The target is an EthD domain-containing protein from Pseudonocardiaceae.

Target sequence: MYKWNEFLTRRADFTPEQFSEYWTNVHAPLVMSVPGVRKHAIRYVQQHNTGLVPEGVPAAPYDGVVEVWFESMETFQAIADSENWDAALKDVDNFADTSKTVVLITTEEVVYEQ

Starting minibinder sequence: QSSREEKLIDVAVDLTVTVPDGGGTVTVTGERTIVVGVPEDEPNPDEVVEQKAARAKEILEAALENKVERALQ

Here is the predicted structure of the unmutated complex.
């Protein structure tokens, strides 16, 4: 099982609130219209930066993180080949500075769970 | 309403903002292409496009207003 972690920076003319509103209310429904996402995304989460940072800790230069769990790189390719995928990706430029987007694909080990 | 199969289409929207400037106003216009999902079996597709585009347009106009206000500073 893999996790896609995509780090987003808002457009310079957006406030954090406008970024979060567009991302959740305008953009997320477009992503959910992609058949491959509905079929293969095990979990899809938007992480919204709160601006809360402990004293002395450097703040991350991102406004949000896209988190998507999927089974394999083959299932990820099936998502990317789906109808609507390219159109959903095009919309990202409407609320994020895509020149600053970075991606980290991870596996996870659960070390502790409450 | 369960999720329905949607087709994503490009929609051009005209953005218009009017901002105070001294004793008058400045009007700035722009155009943006947004993406809208329309259910394939939708009986009133133009109405859906209008409603969804209006939401995106509101946010984009608010952002354009921020940009204009900073430029006038």
């Amino acid at each position: 099982m893999y996790k896609w972690n995509e780090f987003l920076t808002r457009r310079a003319d957006f406030t954090p609130e406008q970024f979060s509103e567009y991302w959740t209310n305008v953009h997320a429904p477009l992503v959910m219209s992609v058949p491959g996402v509905r079929k293969h995304a095990i979990r899809y989460v938007q992480q919204h930066n709160t601006g809360l940072v402990p004293e002395g800790v450097p703040a991350a230069p991102y406004d949000g993180v896209v988190e998507v769990w999927f089974e394999s790189m083959e299932t990820f390719q099936a998502i990317a080949d789906s109808e609507n995928w390219d159109a959903a990706l095009k919309d990202v430029d409407n609320f994020a500075d895509t020149s600053k987007t970075v991606v980290l694909i991870t596996t996870e080990e659960v070390v502790y769970e409450q | 309403q369960s999720s329905r199969e949607e087709k994503l289409i490009d929609v051009a929207v005209d953005l218009t903002v009017t901002v105070p400037d001294g004793g008058g106003t400045v009007t700035v216009t722009g155009e943006r292409t947004i993406v809208v999902g329309v259910p394939e079996d939708e009986p009133n597709p133009d109405e859906v496009v209008e409603q969804k585009a209006a939401r995106a347009k509101e946010i984009l106009e608010a952002a354009l207003e921020n940009k204009v206000e900073r430029a006038l500073q």

All structures and binding outcomes here are computed predictions, not measurements.

## Trial 1: Arg32 and Arg55

The binder receives histidine in place of Arg32 and asparagine in place of Arg55. Arg32 hydrogen-bonds to target Asn94 and the Asp93 backbone, near the like-charged Arg11, while Arg55 forms a salt bridge with target Glu21. The pair is expected to reduce affinity greatly. His32 keeps only the Asn94 hydrogen bond, and Asn55 just grazes target Asn25 and Val26. The shorter side chains probably lack the necessary reach and charge, and the starting design remains the baseline.

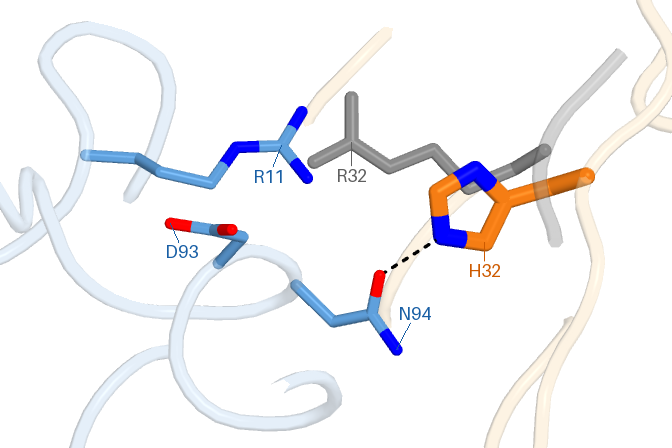
Histidine (orange) in place of Arg32 (gray), with target Arg11, Asp93 and Asn94 (blue). Dashes in these pictures mark polar contacts in a single prediction; some don't hold up in repeat predictions, and the text doesn't count them.

## Trial 2: Glu58

Arginine goes in place of Glu58, a binder helix residue with no persistent target contact. The mutation is predicted to be helpful and joins the baseline. Arg58 has no persistent contact in this model either, and binder Leu60 leaves target Tyr22. The contacts do not explain the gain, although a more positive helix may suit target Glu21.

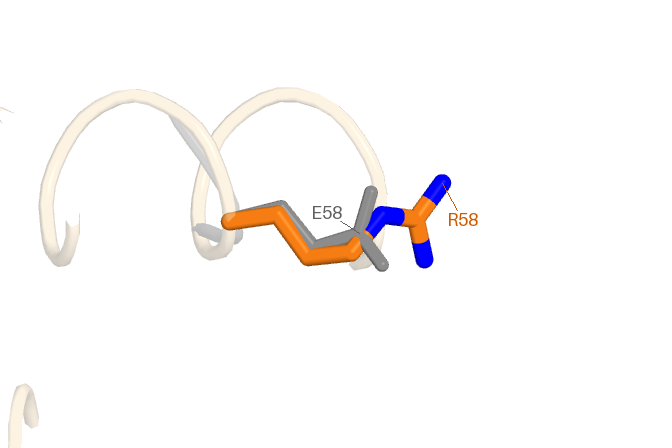
Arginine in place of binder Glu58.

## Trial 3: Lys67

Alanine in place of Lys67 shortens a helix side chain that brushes target Asp13. This variant is predicted to bind far more weakly. It cannot be placed reliably on the target, so lost attraction to Asp13 is only a possible cause.

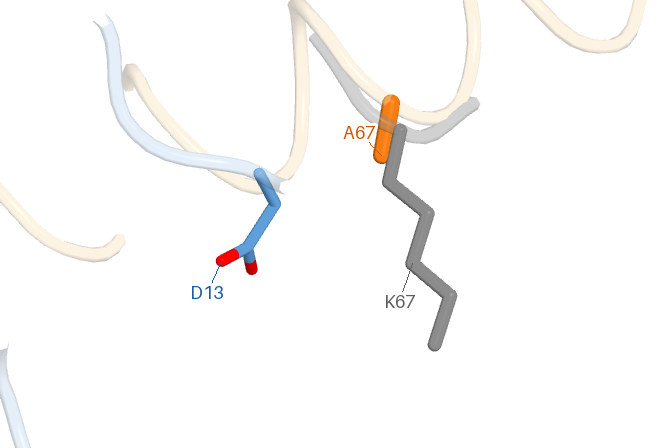
Alanine in place of Lys67, with target Asp13.

## Trial 4: Gly37

The binder's second strand takes proline in place of Gly37, which lightly touches target Leu30. The change is predicted to be very harmful. The binder shifts, Pro37 finds no lasting contact, and binder Glu6 and Leu8 lose their backbone hydrogen bonds to target Asn84. Proline's restricted backbone may distort the strands.

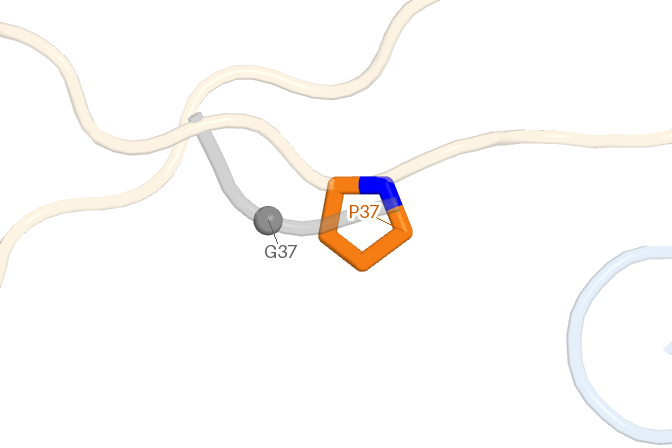
Proline in place of Gly37, with the old binder overlaid on the new pose.

## Trial 5: Val35 and Arg55

This trial combines tyrosine in place of Val35 with leucine in place of Arg55. Val35, on the second strand, rests against target Leu30, Ala87 and Asp91, and Arg55 meets target Glu21, Asn25 and Val26. The combination is predicted to be harmless but is not retained. Tyr35 adds target Lys90, while Leu55 keeps Asn25 and Val26 without the salt bridge. Both backbone bonds to target Asn84 disappear, so gains and losses may cancel.

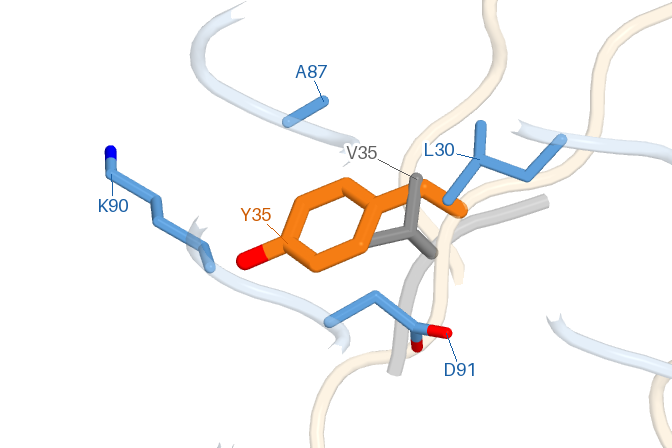
Tyrosine in place of Val35, with target Leu30, Ala87, Lys90 and Asp91.

## Trial 6: Ser2 and Arg4

The binder's N-terminal loop takes valine in place of Ser2, which grazes target Arg38, and phenylalanine in place of Arg4, which has no regular partner. Together they are expected to reduce affinity sharply. Val2 still grazes Arg38 and Phe4 holds no contact, leaving the loss unexplained.

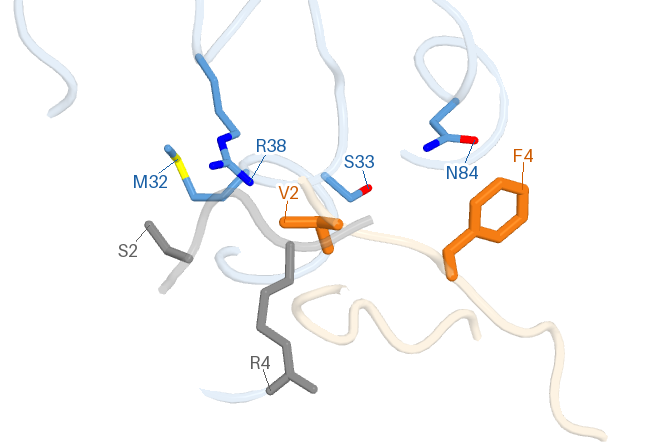
Valine in place of Ser2 and phenylalanine in place of Arg4, with target Met32, Ser33, Arg38 and Asn84 and the old binder overlaid on the new pose.

## Trial 7: Gln1

Aspartate in place of Gln1 changes a terminal binder residue that has no stable target contact. The variant is predicted to bind much more weakly. Asp1 is also unengaged, but the binder moves, losing both backbone bonds to target Asn84 and the contact between its Leu8 and target Leu30. The shift may underlie the loss, though nothing local explains it.

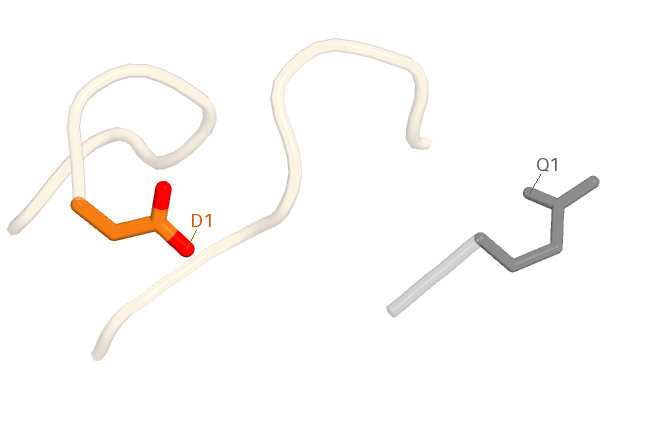
Aspartate in place of Gln1, with the old binder overlaid on the new pose.

## Trial 8: Val35

Alanine in place of Val35 trims the side chain lying against target Leu30, Ala87 and Asp91. The mutation is predicted to be strongly harmful. Ala35 instead meets target Met32 and bonds backbone to backbone with target Pro29, while the bonds to target Asn84 vanish. Alanine is probably too small to hold the strand on its original patch.

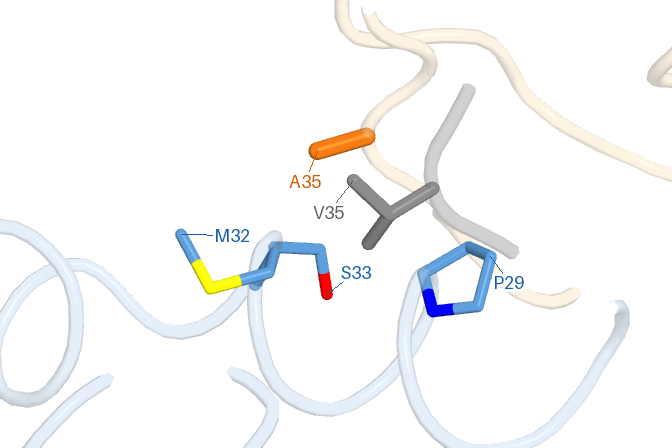
Alanine in place of Val35, with target Pro29, Met32 and Ser33 and the old binder overlaid on the new pose.

## Trial 9: Val35 and Ala62

Tyrosine in place of Val35 is now paired with glycine in place of Ala62. Val35 contacts target Leu30, Ala87 and Asp91, while Ala62, in the helix, skims target Gln18. This design is predicted to bind more tightly, and both mutations enter the baseline. Tyr35 exchanges Leu30 for target Lys90, which loses its salt bridge to binder Asp10, and Gly62 still skims Gln18. The ring may offer lysine's hydrocarbon chain a broad packing surface, but neither mutation is tested alone.

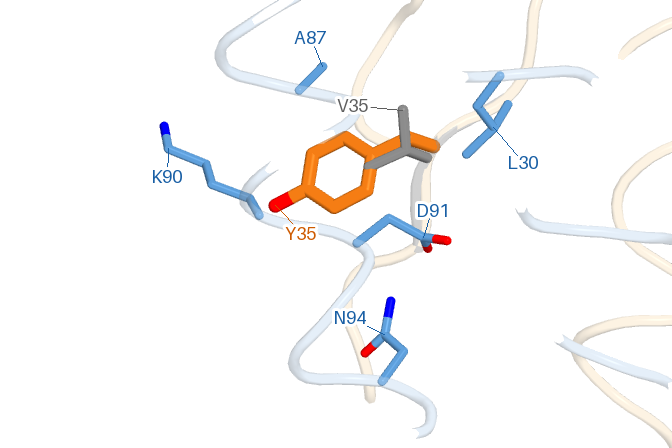
Tyrosine in place of Val35, with target Leu30, Ala87, Lys90, Asp91 and Asn94.

## Trial 10: Arg4 and Gly37

The binder takes phenylalanine in place of the unengaged Arg4 and proline in place of Gly37, which brushes target Leu30. Relative to the new baseline, they are expected to reduce affinity greatly. Phe4 reaches target Asn84 and Ala87, and Pro37 meets target Pro29, Leu30 and Ser33. However, both backbone bonds to Asn84 break, as does the baseline's salt bridge between binder Glu5 and target Arg38. The added packing apparently cannot replace these polar links.

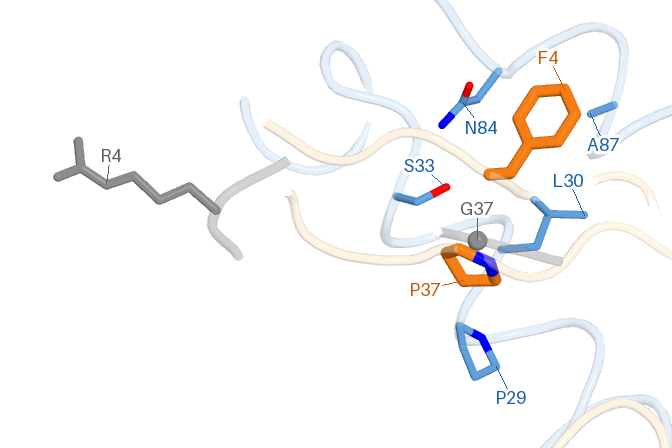
Phenylalanine in place of Arg4 and proline in place of Gly37, with target Pro29, Leu30, Ser33, Asn84 and Ala87.

## Trial 11: Val48

Proline goes in place of Val48, a binder helix residue without a lasting target contact. It is predicted to be very harmful. Pro48 is equally unengaged, but target Arg38 switches from binder Glu5 to Asp41, and the first strand loses contacts with target Asn84 and Leu30. Lacking a backbone amide hydrogen, proline may disturb the helix and thereby the interface.

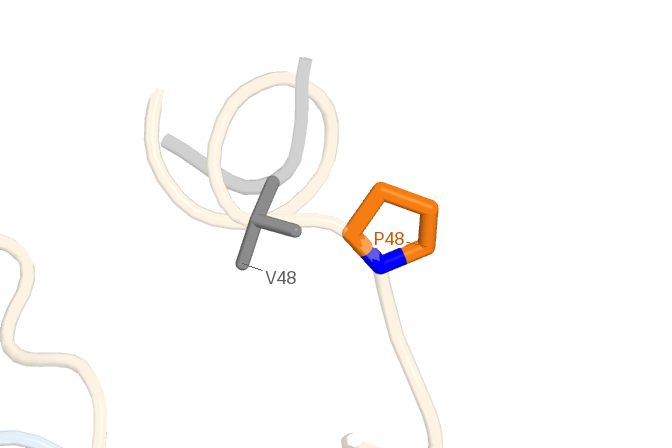
Proline in place of Val48, with the old binder overlaid on the new pose.

## Trial 12: Gln1

Aspartate in place of the unengaged binder Gln1 is tested on the current baseline. Here it is predicted to be harmless, though it is not kept. Asp1 gains no partner and the interface is unchanged, suggesting that the loss in trial 7 reflects the shifted pose more than a need for glutamine.

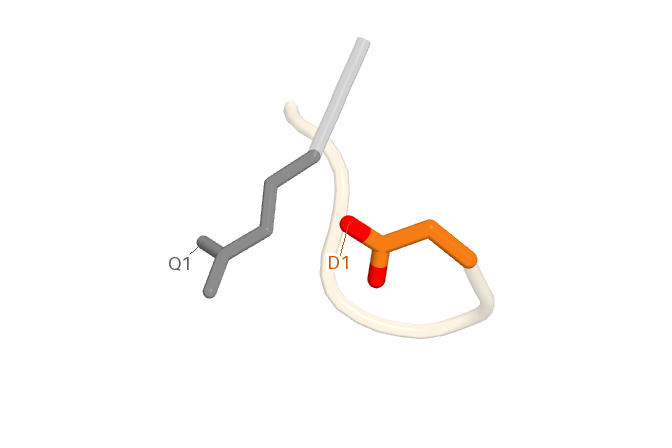
Aspartate in place of Gln1, with the old binder overlaid on the new pose.

## Trial 13: Glu6 and Leu8

The binder's first strand receives methionine in place of Glu6 and phenylalanine in place of Leu8. Both original residues bond through their backbones to target Asn84, and Leu8 nestles among target Leu30, Ser33, Asn84, Ala87 and Ala88. The variant is predicted to bind more weakly. Met6 rests on Ser33, Phe8 trades Ala88 for target Val34, and both backbone bonds and the salt bridge to target Arg38 are lost. The larger ring may push the strand out of position, though methionine could contribute.

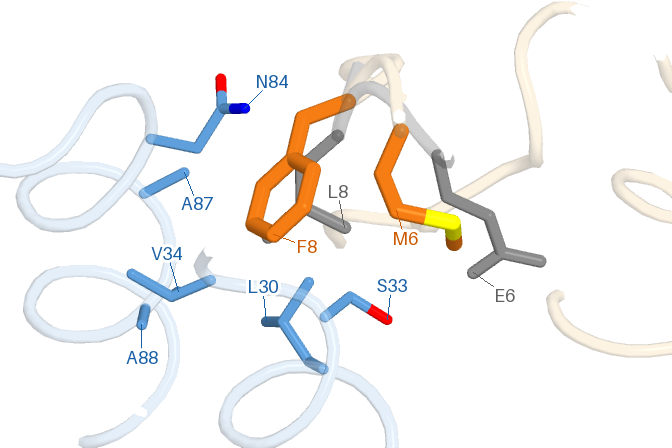
Methionine in place of Glu6 and phenylalanine in place of Leu8, with target Leu30, Ser33, Val34, Asn84, Ala87 and Ala88.

## Trial 14: Leu15

Valine in place of Leu15 shortens a first-strand binder residue with no consistent target contact. This is expected to reduce affinity. Val15 also lacks a partner, while binder Tyr35 gains target Leu30 and binder Leu8 loses its bond to target Asn84. Altered packing within the binder is a possible indirect cause.

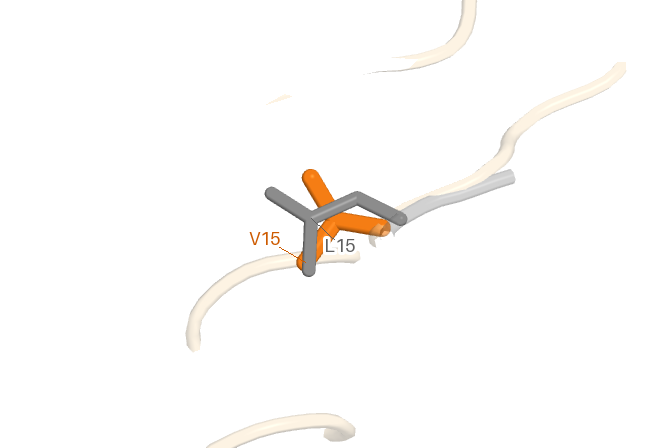
Valine in place of binder Leu15.

## Trial 15: Ser2 and Glu6

The mutations are valine in place of Ser2, now without a regular partner, and valine in place of Glu6, whose backbone bonds to target Asn84. The resulting binder is predicted to bind far more weakly. Val6 touches target Ser33, but both Asn84 bonds, the salt bridge to target Arg38 and binder Arg32's packing against target Asn94 disappear. A small packing gain again seems poor compensation for lost polar contacts.

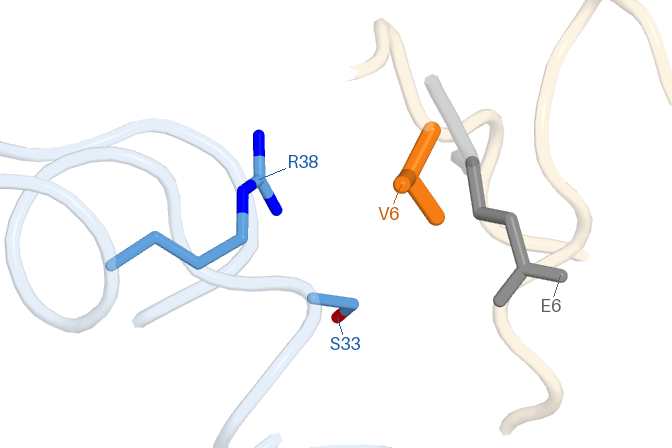
Valine in place of Glu6, with target Ser33 and Arg38.

## Trial 16: Val48 and Arg55

The binder helix takes proline in place of the unengaged Val48 and leucine in place of Arg55, which contacts target Glu21, Asn25 and Val26. The pair is predicted to be highly harmful. Leu55 touches all three but cannot form the salt bridge, and contacts with target Arg38, Asn84 and Leu30 are lost as in trial 11. Proline, very harmful alone in that prediction, may suffice to explain this.

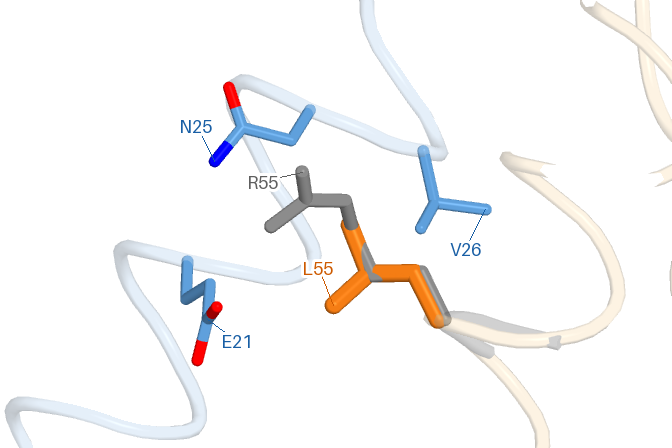
Leucine in place of Arg55, with target Glu21, Asn25 and Val26.

## Trial 17: Ala56

Leucine in place of Ala56 enlarges a helix side chain that sits against target Val26. The mutation is expected to reduce affinity severely. No reliable binding arrangement emerges, perhaps because the helix lies too close to Val26 to accommodate leucine.

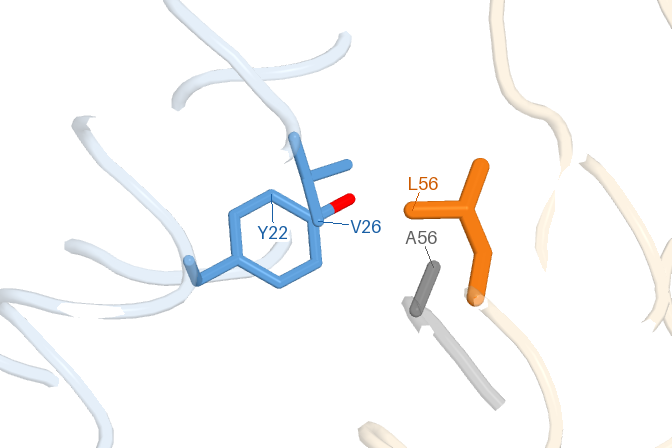
Leucine in place of Ala56, overlaid on the earlier pose, with target Tyr22 and Val26.

## Trial 18: Gln1 and Arg4

Aspartate in place of Gln1 accompanies phenylalanine in place of Arg4, at binder positions with no stable target contact. Predicted affinity is essentially unchanged, and the baseline stands. Neither new residue engages the target. Phe4 thus seems tolerable, which suggests, without proving, that its partner mutations drive the losses in trials 6 and 10.

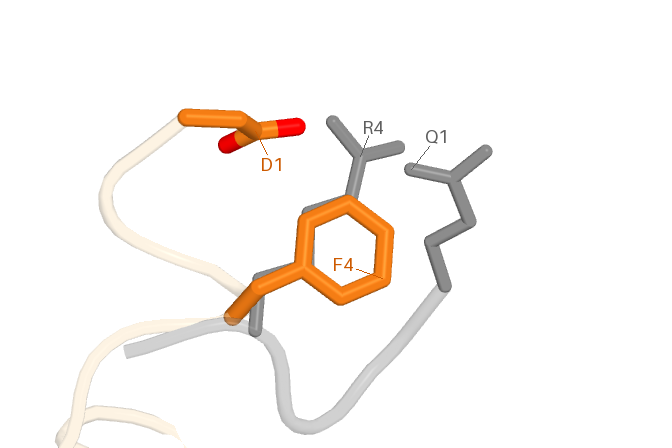
Aspartate in place of binder Gln1 and phenylalanine in place of binder Arg4.

## Trial 19: Leu60

Aspartate goes in place of Leu60, a helix residue resting against target Phe14. The variant is predicted to bind much more weakly. Its placement on the target is uncertain, but burying a carboxylate against an aromatic ring would probably be costly.

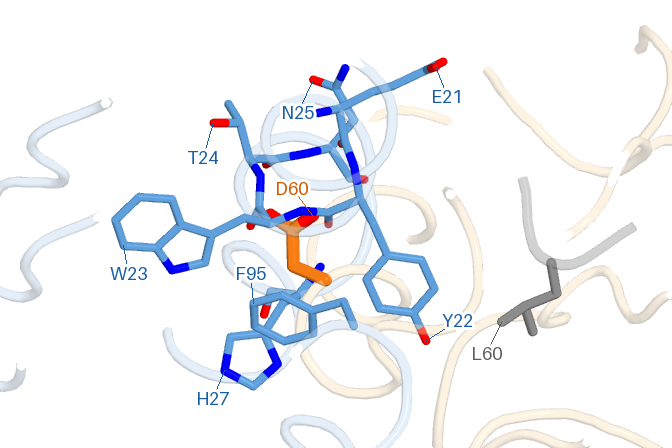
Aspartate in place of Leu60, overlaid on the earlier pose, with target residues including Glu21, Tyr22, Trp23 and Phe95.

## Final design and target preferences

The best design comes from trial 9 and is predicted to bind more tightly than the start, with a confidently modeled interface. It carries tyrosine in place of Val35, arginine in place of Glu58 and glycine in place of Ala62.

Final sequence: QSSREEKLIDVAVDLTVTVPDGGGTVTVTGERTIYVGVPEDEPNPDEVVEQKAARAKRILEGALENKVERALQ

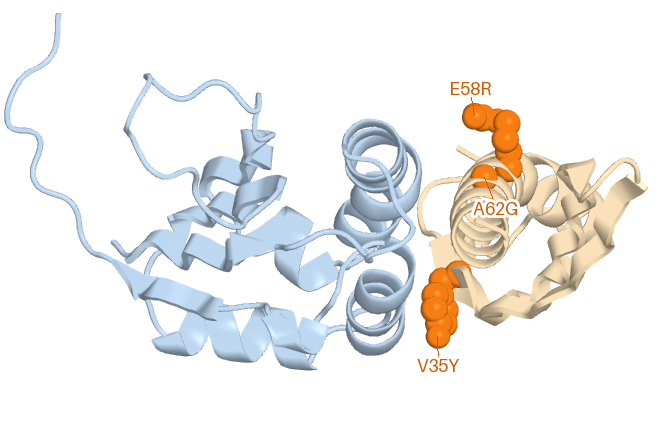
The final complex, with the target pale blue, the binder pale orange and side chains that differ from the start as orange spheres.

On the binder's strands, the predictions favor leucine at position 8, against target Leu30, Ala87 and Ala88, and valine or tyrosine rather than alanine at 35, against target Ala87 and Asp91. Polar links surround this packing: binder Glu5 pairs with target Arg38, the backbones of Glu6 and Leu8 bond to target Asn84, and Arg32 and the Thr33 backbone bond to target Asn94. Losing the Asn84 bonds often, though not always, accompanies weaker predicted binding.

On the binder's helix, they favor a small residue at 56 against target Val26, and nonpolar Ile59, Leu60 and Ala63 around target Phe14. Positive charge appears to suit target Glu21, which pairs with both Arg55 and Arg58 in the final model. Binder Asn66 and Arg70 add hydrogen bonds to the target loop at Asp13 and Ala12, and Lys67 is best retained despite its marginal contact.

The predictions disfavor proline at binder positions 37 and 48, bulk at 56, negative charge at 60 and valine at 15. Hydrophobic replacements at 2 and 6 and phenylalanine at 8 also warrant caution, although each is tested only alongside another mutation.